Engineer: The target is an integrative and conjugative element protein from Lactobacillales: MGKENVRMRLASESRQILDKLKDDVYNKLGYEVSYSSIVSQAVREYVPKKERIDWIKLKETAIPFSSLKQSNNWEYQTSLMLEEDVLILLSELQNFFLDVFQAKRIHRAFCVRLCLKAQFLLSNNDS

The starting nanobody, numbered sequentially rather than by an antibody scheme, is: EVQLVESGGGLVQPGGSLTLSCAASGFNLNSSLTAWYRQAPGKKRELVAGIFGQLFEFYMDSVKGRFTISRDNAKNSVYLQMNSLRAEDTAVYYCAAYRLYLSDSTYWGQGTLVTVSS

Computed backbone of the complex, before any changes:
Amino acid sequence: MGKENVRMRLASESRQILDKLKDDVYNKLGYEVSYSSIVSQAVREYVPKKERIDWIKLKETAIPFSSLKQSNNWEYQTSLMLEEDVLILLSELQNFFLDVFQAKRIHRAFCVRLCLKAQFLLSNNDS
Amino acid sequence: EVQLVESGGGLVQPGGSLTLSCAASGFNLNSSLTAWYRQAPGKKRELVAGIFGQLFEFYMDSVKGRFTISRDNAKNSVYLQMNSLRAEDTAVYYCAAYRLYLSDSTYWGQGTLVTVSS
């Protein structure tokens, strides 16, 4: 039940998606969401769907942010407060991605990145 | 065609309860930001509560502890449980759904009337 402080290095693309959603919710409702909440939602939504997603194509798809605030292009060490179920889901996705990407190791930050990309690109396809 | 349909409004005494429903078609509420608004006669529409995905809910101070927002993914529906109703809760209640990220689209239902009167 408790949350754990998880540190990871987030790519610029992940930060852009996180910031866009924070801005959208704040502009529409005046409500500020945290990075941890956004990541948790994306992981809980898309890891159960992992067998139905073409993760290789998703990874290769560019994110069109032409209308967003200019974000810097640094990778950032970020602390996230994540619940145990989210950590278990991330571990499952890490193991799944070993086969998908033919890799010896998959980092949590990469899994988070692709879950955020899934949320960004695929959320309109669930109609 | 995107359609949001509210239901569950009615006449209730102070202290009573009602459950409002917002059913969506042509739009998946599971991945969207959904909110309830209300508008009393002669007043501006005001935010009441919102829900995003499966993970968080928020409430305006005036309804905290009395109202609960929830979602049923199988029914593609969002609910507002209203308890301990007061006369100032009388309003037409509207469901709104927001398409985020790549779009600026907002969808509204037709509204459902809640009257709290002795």
């Amino acid at each position: 039940m408790g949350k754990e402080n998880v540190r990871m290095r987030l790519a610029s693309e992940s930060r852009q998606i996180l910031d866009k959603l924070k801005d959208d919710v704040y502009n529409k409702l005046g409500y500020e969401v945290s990075y941890s909440s956004i990541v948790s939602q994306a992981v809980r939504e898309y890891v159960p769907k992992k067998e139905r997603i073409d993760w290789i194509k998703l990874k290769e798809t560019a994110i069109p942010f032409s209308s967003l605030k200019q974000s810097n292009n640094w990778e950032y060490q970020t602390s996230l407060m994540l619940e145990e179920d989210v950590l278990i889901l991330l571990s499952e996705l890490q193991n799944f991605f070993l086969d998908v990407f033919q890799a010896k190791r998959i980092h949590r930050a990469f899994c988070v990145r692709l879950c955020l990309k899934a949320q960004f690109l695929l959320s309109n396809n669930d109609s | 065609e995107v359609q949001l349909v509210e239901s569950g409004g009615g006449l209730v005494q102070p202290g009573g309860s009602l459950t409002l429903s917002c059913a969506a078609s042509g739009f998946n509420l599971n991945s969207s930001l959904t909110a309830w608004y209300r508008q009393a006669p002669g007043k501006k529409r005001e935010l009441v509560a919102g829900i995003f995905g499966q993970l968080f809910e928020f409430y305006m101070d005036s309804v905290k502890g009395r109202f609960t927002i929830s979602r049923d993914n199988a029914k593609n529906s969002v609910y507002l449980q209203m308890n301990s109703l007061r006369a100032e809760d009388t309003a037409v209640y509207y469901c709104a759904a927001y398409r985020l990220y790549l779009s600026d689209s907002t969808y509204w239902g037709q509204g459902t009337l809640v009257t709290v009167s002795s």

Analyst: Every structure and effect here is predicted, and none is measured.

Engineer: Leu33→Lys + Phe56→Tyr in the binder: keep or toss?

Analyst: Toss; predicted binding worsens greatly. In CDR1, Leu33 rests on the target's Val25 and Leu29, while Phe56 in CDR2 meets its Tyr31 and Val33. The mutant has no reliable pose. Burying lysine's charge in a greasy patch is a plausible cause, though the tyrosine may contribute.

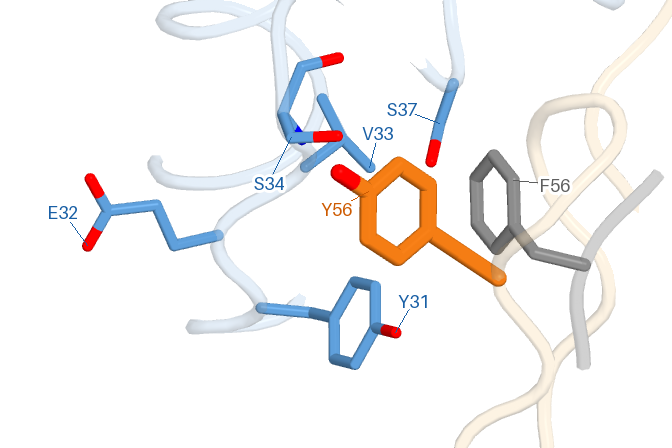
Phe56→Tyr overlaid on the earlier pose near target Tyr31, Val33 and Ser37, with the old side chain gray, the new orange and target residues blue. These views use one predicted model apiece and draw its polar contacts as dashes; a bond that most other predictions lack is treated as absent in the text.

Engineer: Compared with the working design, does Tyr98→Asn + Tyr101→Val improve binding?

Analyst: No, predicted binding declines sharply. In CDR3, Tyr98 lies against target Lys28 and Leu29. Tyr101 touches target Leu21, Gln119 and Phe120, hydrogen-bonding to Gln119 and, through its backbone, to Asp24. The smaller replacements probably cover too little surface, and no dependable pose emerges.

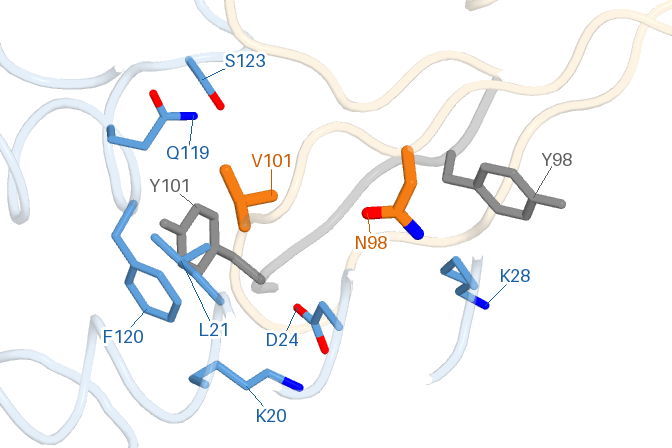
Tyr98→Asn + Tyr101→Val with target Leu21, Asp24, Lys28, Gln119 and Phe120.

Engineer: After Leu55→Glu + Tyr98→Asp, does the nanobody bind more or less avidly?

Analyst: Far less avidly, the prediction suggests. Leu55 in CDR2 sits against target Ser40, Gln41 and Arg44. Acids might seem suited to the target's Arg44 and Lys28, yet this mutant cannot be placed with confidence. Lost nonpolar packing may outweigh any charge attraction.

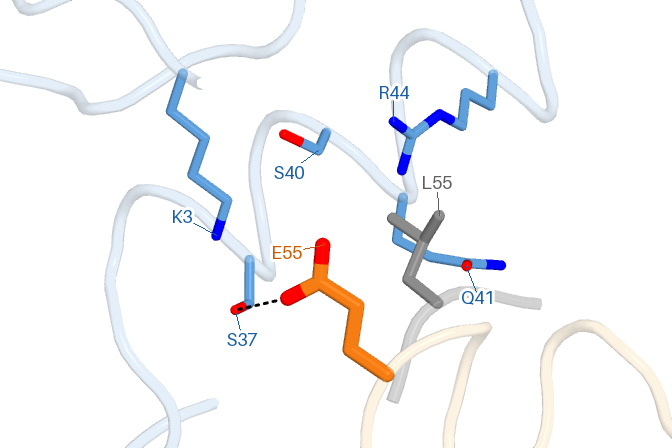
Leu55→Glu beside target Ser40, Gln41 and Arg44.

Engineer: Would you expect Leu33→Tyr + Leu55→Tyr to destabilise the complex?

Analyst: Yes, it is predicted to be less stable. Tyr33 keeps target Val25 and reaches Leu21, Tyr31 and Val33, but leaves Leu29, while Tyr55 retains only target Arg44. The binder shifts, and its Leu47 and Phe58 also leave Leu29. Despite new hydrogen bonds elsewhere, a ring at binder position 33 may be too bulky.

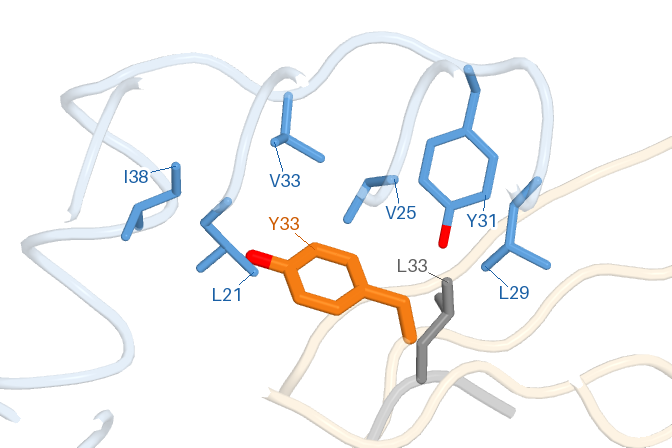
Leu33→Tyr among target Leu21, Val25, Leu29, Tyr31 and Val33.

Engineer: Does Arg99→Lys + Tyr101→Phe reduce the binder's hold?

Analyst: Yes, the modelled hold is reduced. CDR3 position 99 trades packing against target Asn124 for a salt bridge to Asp126. Phe101 keeps the ring contacts and adds target Ile17 and Lys20, but loses the hydrogen bond to Gln119. Binder Leu102 also leaves target Phe120. Either substitution could be responsible.

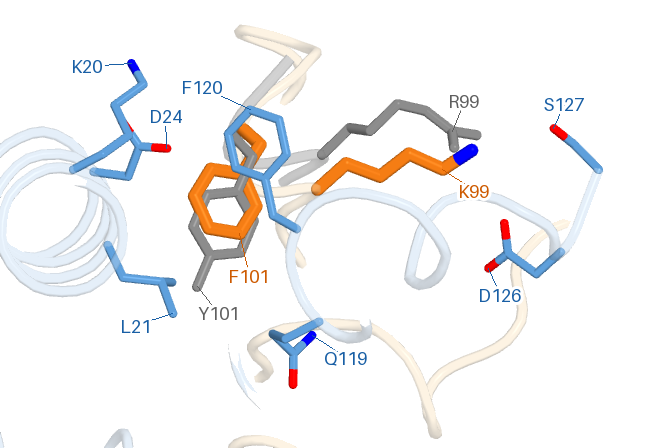
Arg99→Lys + Tyr101→Phe with target Leu21, Gln119, Phe120 and Asp126.

Engineer: Ser31→Gln + Leu100→His: keep or toss?

Analyst: Toss; computed binding is much worse, with no trustworthy pose. Ser31 in CDR1 only grazes the target, whereas Leu100 in CDR3 nestles against target Leu21, Asp24 and Lys28. A polar ring may fit poorly there, although the longer glutamine could also crowd the interface.

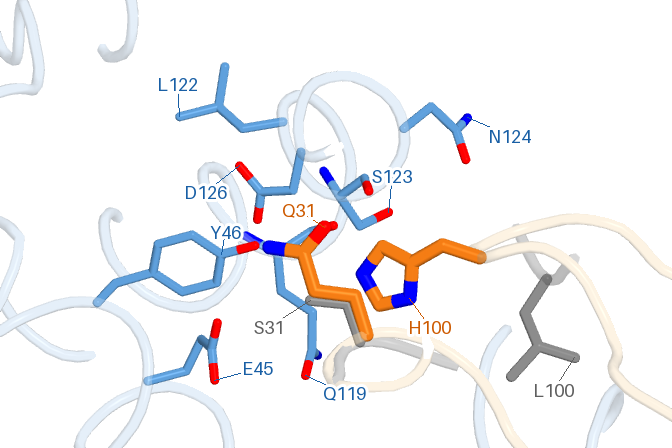
Ser31→Gln + Leu100→His overlaid on the earlier pose, with target Glu45, Tyr46, Ser123 and Asp126.

Engineer: Does Leu102→Gly + Thr106→Ser bind better than the working design?

Analyst: No, predicted binding declines. Both sit in CDR3. Leu102 covers target Pro64 and Phe120, while glycine merely brushes Asn124. Position 106 loses only a faint contact with target Lys28, so the missing leucine seems the likelier cause. Binder Leu55 also loses some packing.

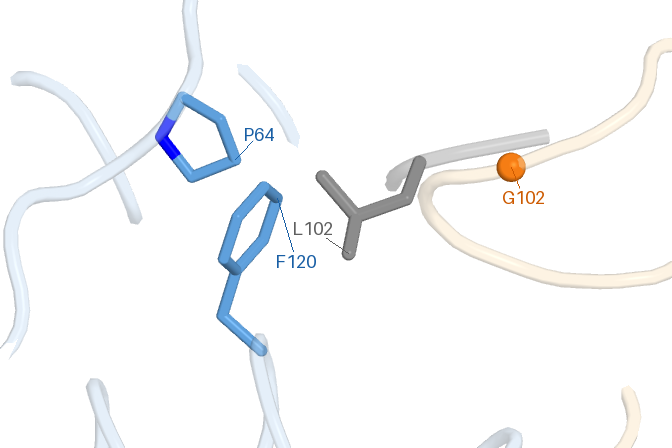
Leu102→Gly beside target Pro64 and Phe120.

Engineer: With Tyr98→Gln + Tyr101→Gly, is binding more or less avid?

Analyst: Less avid, by prediction. Gln98 hydrogen-bonds to target Lys28 but gives up Leu29, and Gly101 scarcely reaches the surface the ring covered. Binder Leu100 gains contacts with target Val25 and Gln119, perhaps cushioning the loss.

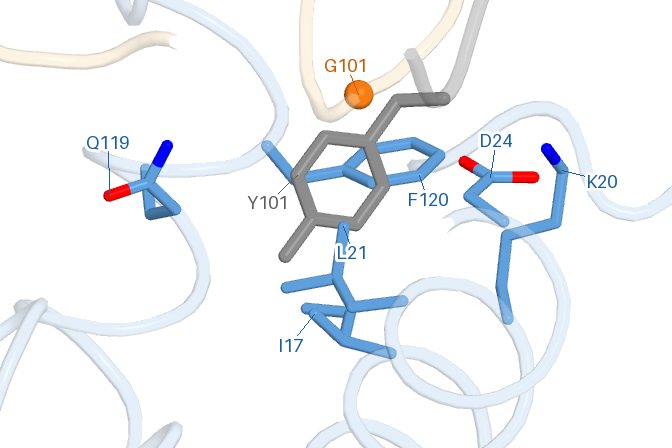
Tyr101→Gly near target Leu21, Asp24, Gln119 and Phe120.

Engineer: Would Asn30→His + Leu55→Tyr destabilise the complex?

Analyst: No, it is predicted to be stabilised, and this becomes the working design. Asn30 in CDR1 hardly reaches target Glu45, whereas His30 touches and hydrogen-bonds to Asp126. Tyr55 lies along target Gln41, Arg44 and Glu45, with a backbone hydrogen bond to Gln41. Its broad ring plausibly suits those long polar side chains. Binder Gln54 gains a backbone bond to Glu45, though Tyr101 loses target Gln119. Tyr55 also appears in the weaker mutant with Tyr33, so its companion matters.

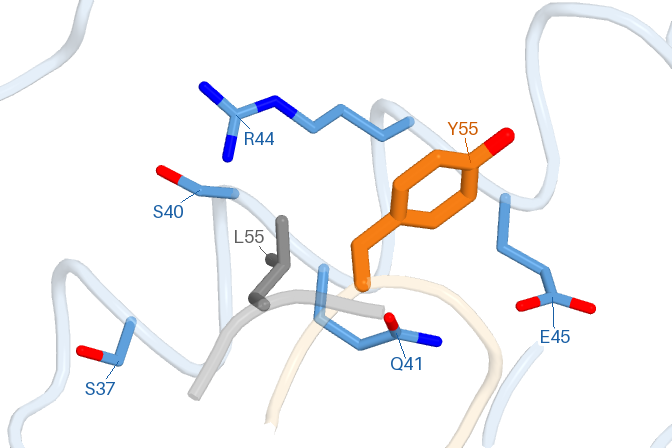
Leu55→Tyr beside target Gln41, Arg44 and Glu45.

Engineer: Does Ser31→Arg + Tyr98→Arg loosen the hold?

Analyst: Yes, the predicted hold is greatly reduced, and the pose is uncertain. In the working design, Ser31 hydrogen-bonds to the backbone of target Ser123, where arginine may be too large. Arg98 would replace a ring against target Lys28 and Leu29 with a charge that could repel the lysine.

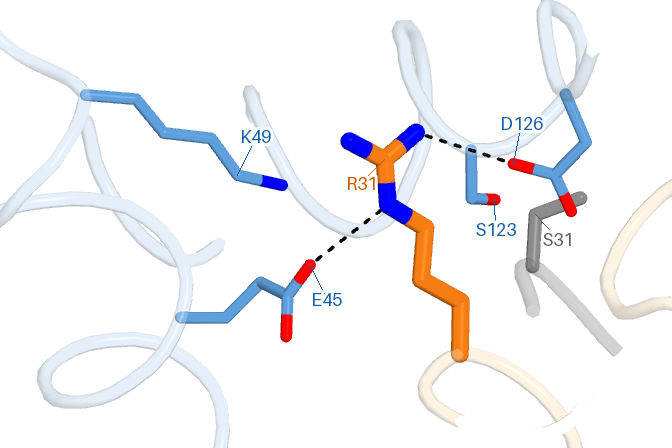
Ser31→Arg near target Glu45, Lys49, Ser123 and Asp126.

Engineer: Leu33→Met + Phe58→Ile: keep or toss?

Analyst: Toss; modelled binding worsens. Met33 preserves the contacts with target Val25 and Leu29. Phe58 in CDR2 spans target Leu29 and Tyr31, but isoleucine reaches only Tyr31, and binder Met60 loses that tyrosine. The ring's reach may matter, though methionine's flexibility could also carry a cost.

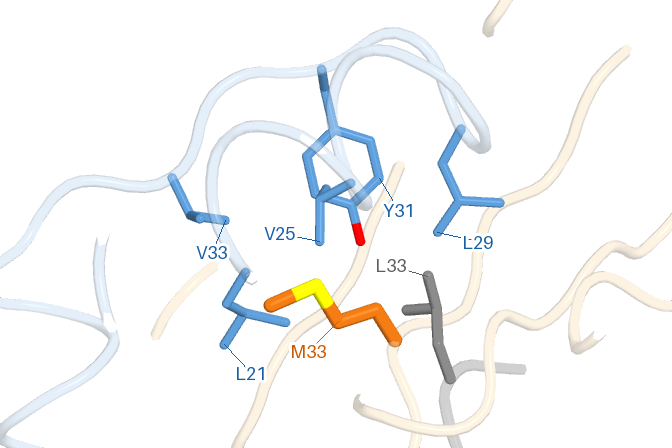
Leu33→Met among target Val25, Leu29 and Tyr31.

Engineer: Does Phe52→Thr + Gly53→Leu improve on the working design?

Analyst: No, predicted binding falls steeply, leaving no credible pose. In CDR2, Phe52 bridges target Leu21, Gln41 and Gln119, and Gly53 skims Gln41 and Glu45. Threonine probably leaves a gap, while leucine may clash or strain the loop.

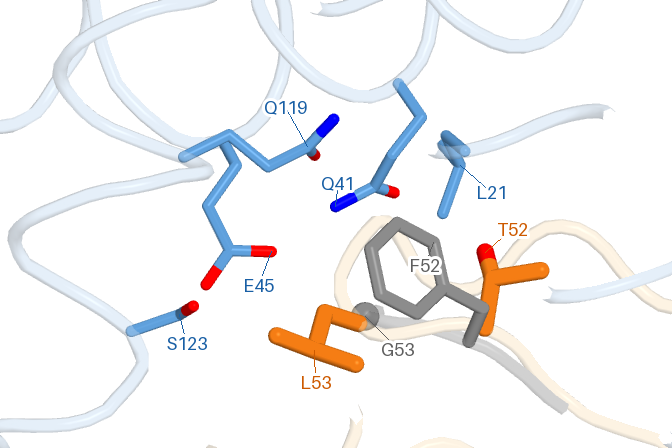
Phe52→Thr + Gly53→Leu overlaid on the earlier pose, with target Leu21, Gln41, Glu45 and Gln119.

Engineer: After Phe56→Leu + Tyr101→Phe, is binding more or less avid?

Analyst: Far more avid in the prediction, making this the working design. Leu56 keeps target Val33, Ser37 and Gln41, adding Ile38 and a backbone hydrogen bond to Gln41. Phe101 preserves the tyrosine's contacts with target Lys20, Leu21, Asp24 and Phe120. Binder Ser31 switches its hydrogen bond to target Glu45, and His30 leaves Asp126.

Leucine may fit against the helix better than a flat ring. Unlike in the earlier Phe101 mutant, there is also no bond to target Gln119 left to lose. Still, neither substitution is tested alone.

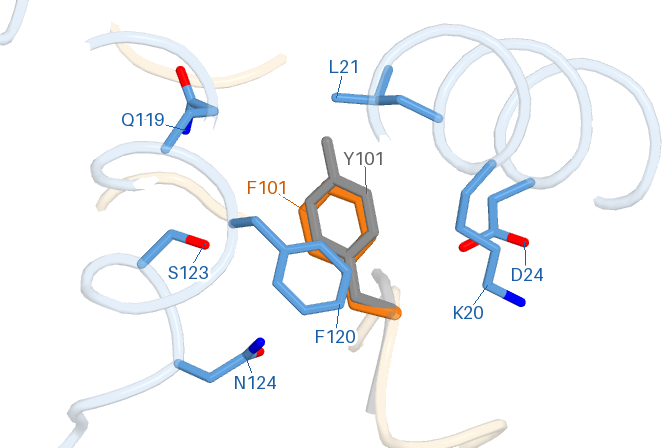
Tyr101→Phe among target Lys20, Leu21, Asp24 and Phe120.

Engineer: Would you expect Ser31→Asn + Leu56→Ile to destabilise the complex?

Analyst: No, predicted stability stays about the same, so the working design stands. Asn31 bonds to the backbone of target Leu122 instead of to Glu45. Ile56 keeps packing against target Ser37, Ile38 and Gln41, but loses Val33 and the backbone bond. New contacts elsewhere with target Val25 and Tyr31 may compensate.

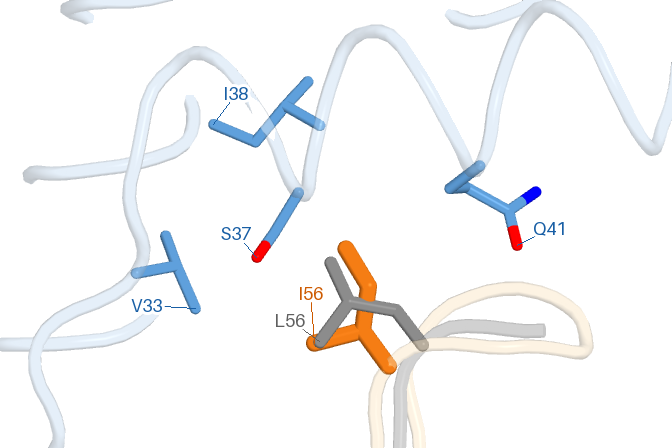
Leu56→Ile beside target Val33, Ser37, Ile38 and Gln41.

Engineer: Does Asn28→Thr + Tyr55→Ser reduce the hold?

Analyst: Yes, the computed hold is much weaker. Asn28 in CDR1 leans on target Asp126, which threonine only grazes. Ser55 keeps the backbone bond to target Gln41 but loses the ring's packing along Gln41, Arg44 and Glu45, suggesting that bond alone is insufficient. Binder Asp104 also loses its salt bridge to target Lys28.

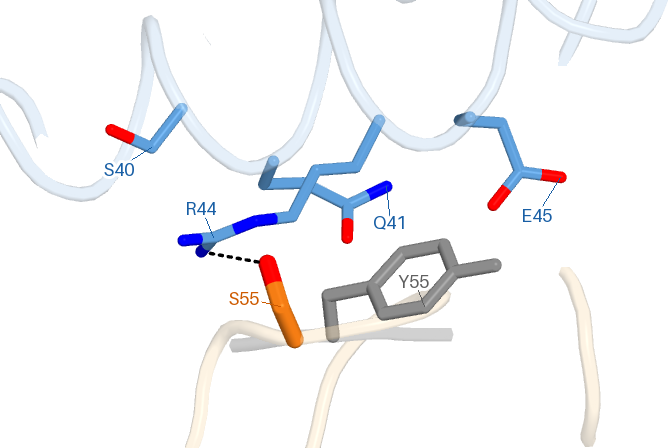
Tyr55→Ser near target Gln41, Arg44 and Glu45.

Engineer: Which design is best overall?

Analyst: The one carrying Asn30→His + Leu55→Tyr + Phe56→Leu + Tyr101→Phe, predicted to bind far better than the start: EVQLVESGGGLVQPGGSLTLSCAASGFNLHSSLTAWYRQAPGKKRELVAGIFGQYLEFYMDSVKGRFTISRDNAKNSVYLQMNSLRAEDTAVYYCAAYRLFLSDSTYWGQGTLVTVSS

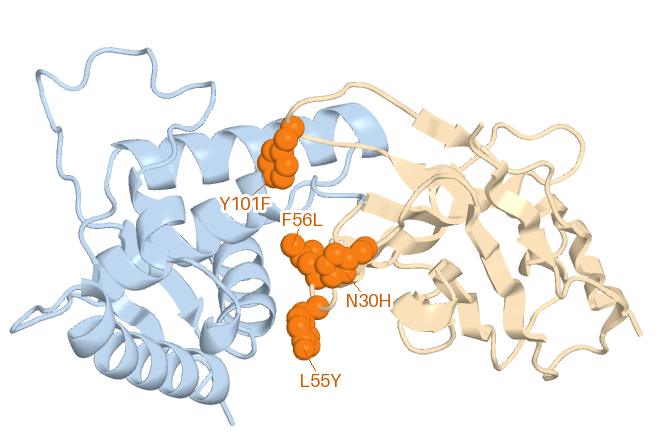
The final complex, with the target pale blue, the binder pale orange and side chains that differ from the start as orange spheres.

Engineer: What does this target want from a binder?

Analyst: The substitutions come in pairs, so individual preferences are inferred. The predictions favor nonpolar cover around target Leu29, supplied by binder Leu33, Phe58 and Tyr98. Around target Gln41, they favor binder rings at 52 and 55, glycine at 53, and leucine or isoleucine at 56. In CDR3, they favor a ring at 101 against target Leu21 and Phe120, flanked by leucines. Small polar residues suit binder position 31.

They argue against a charge or a bulky ring at binder position 33, long side chains at 31, replacing Tyr98 with charged or smaller polar residues, and trimming the side chains at 52, 55, 58, 101 or 102.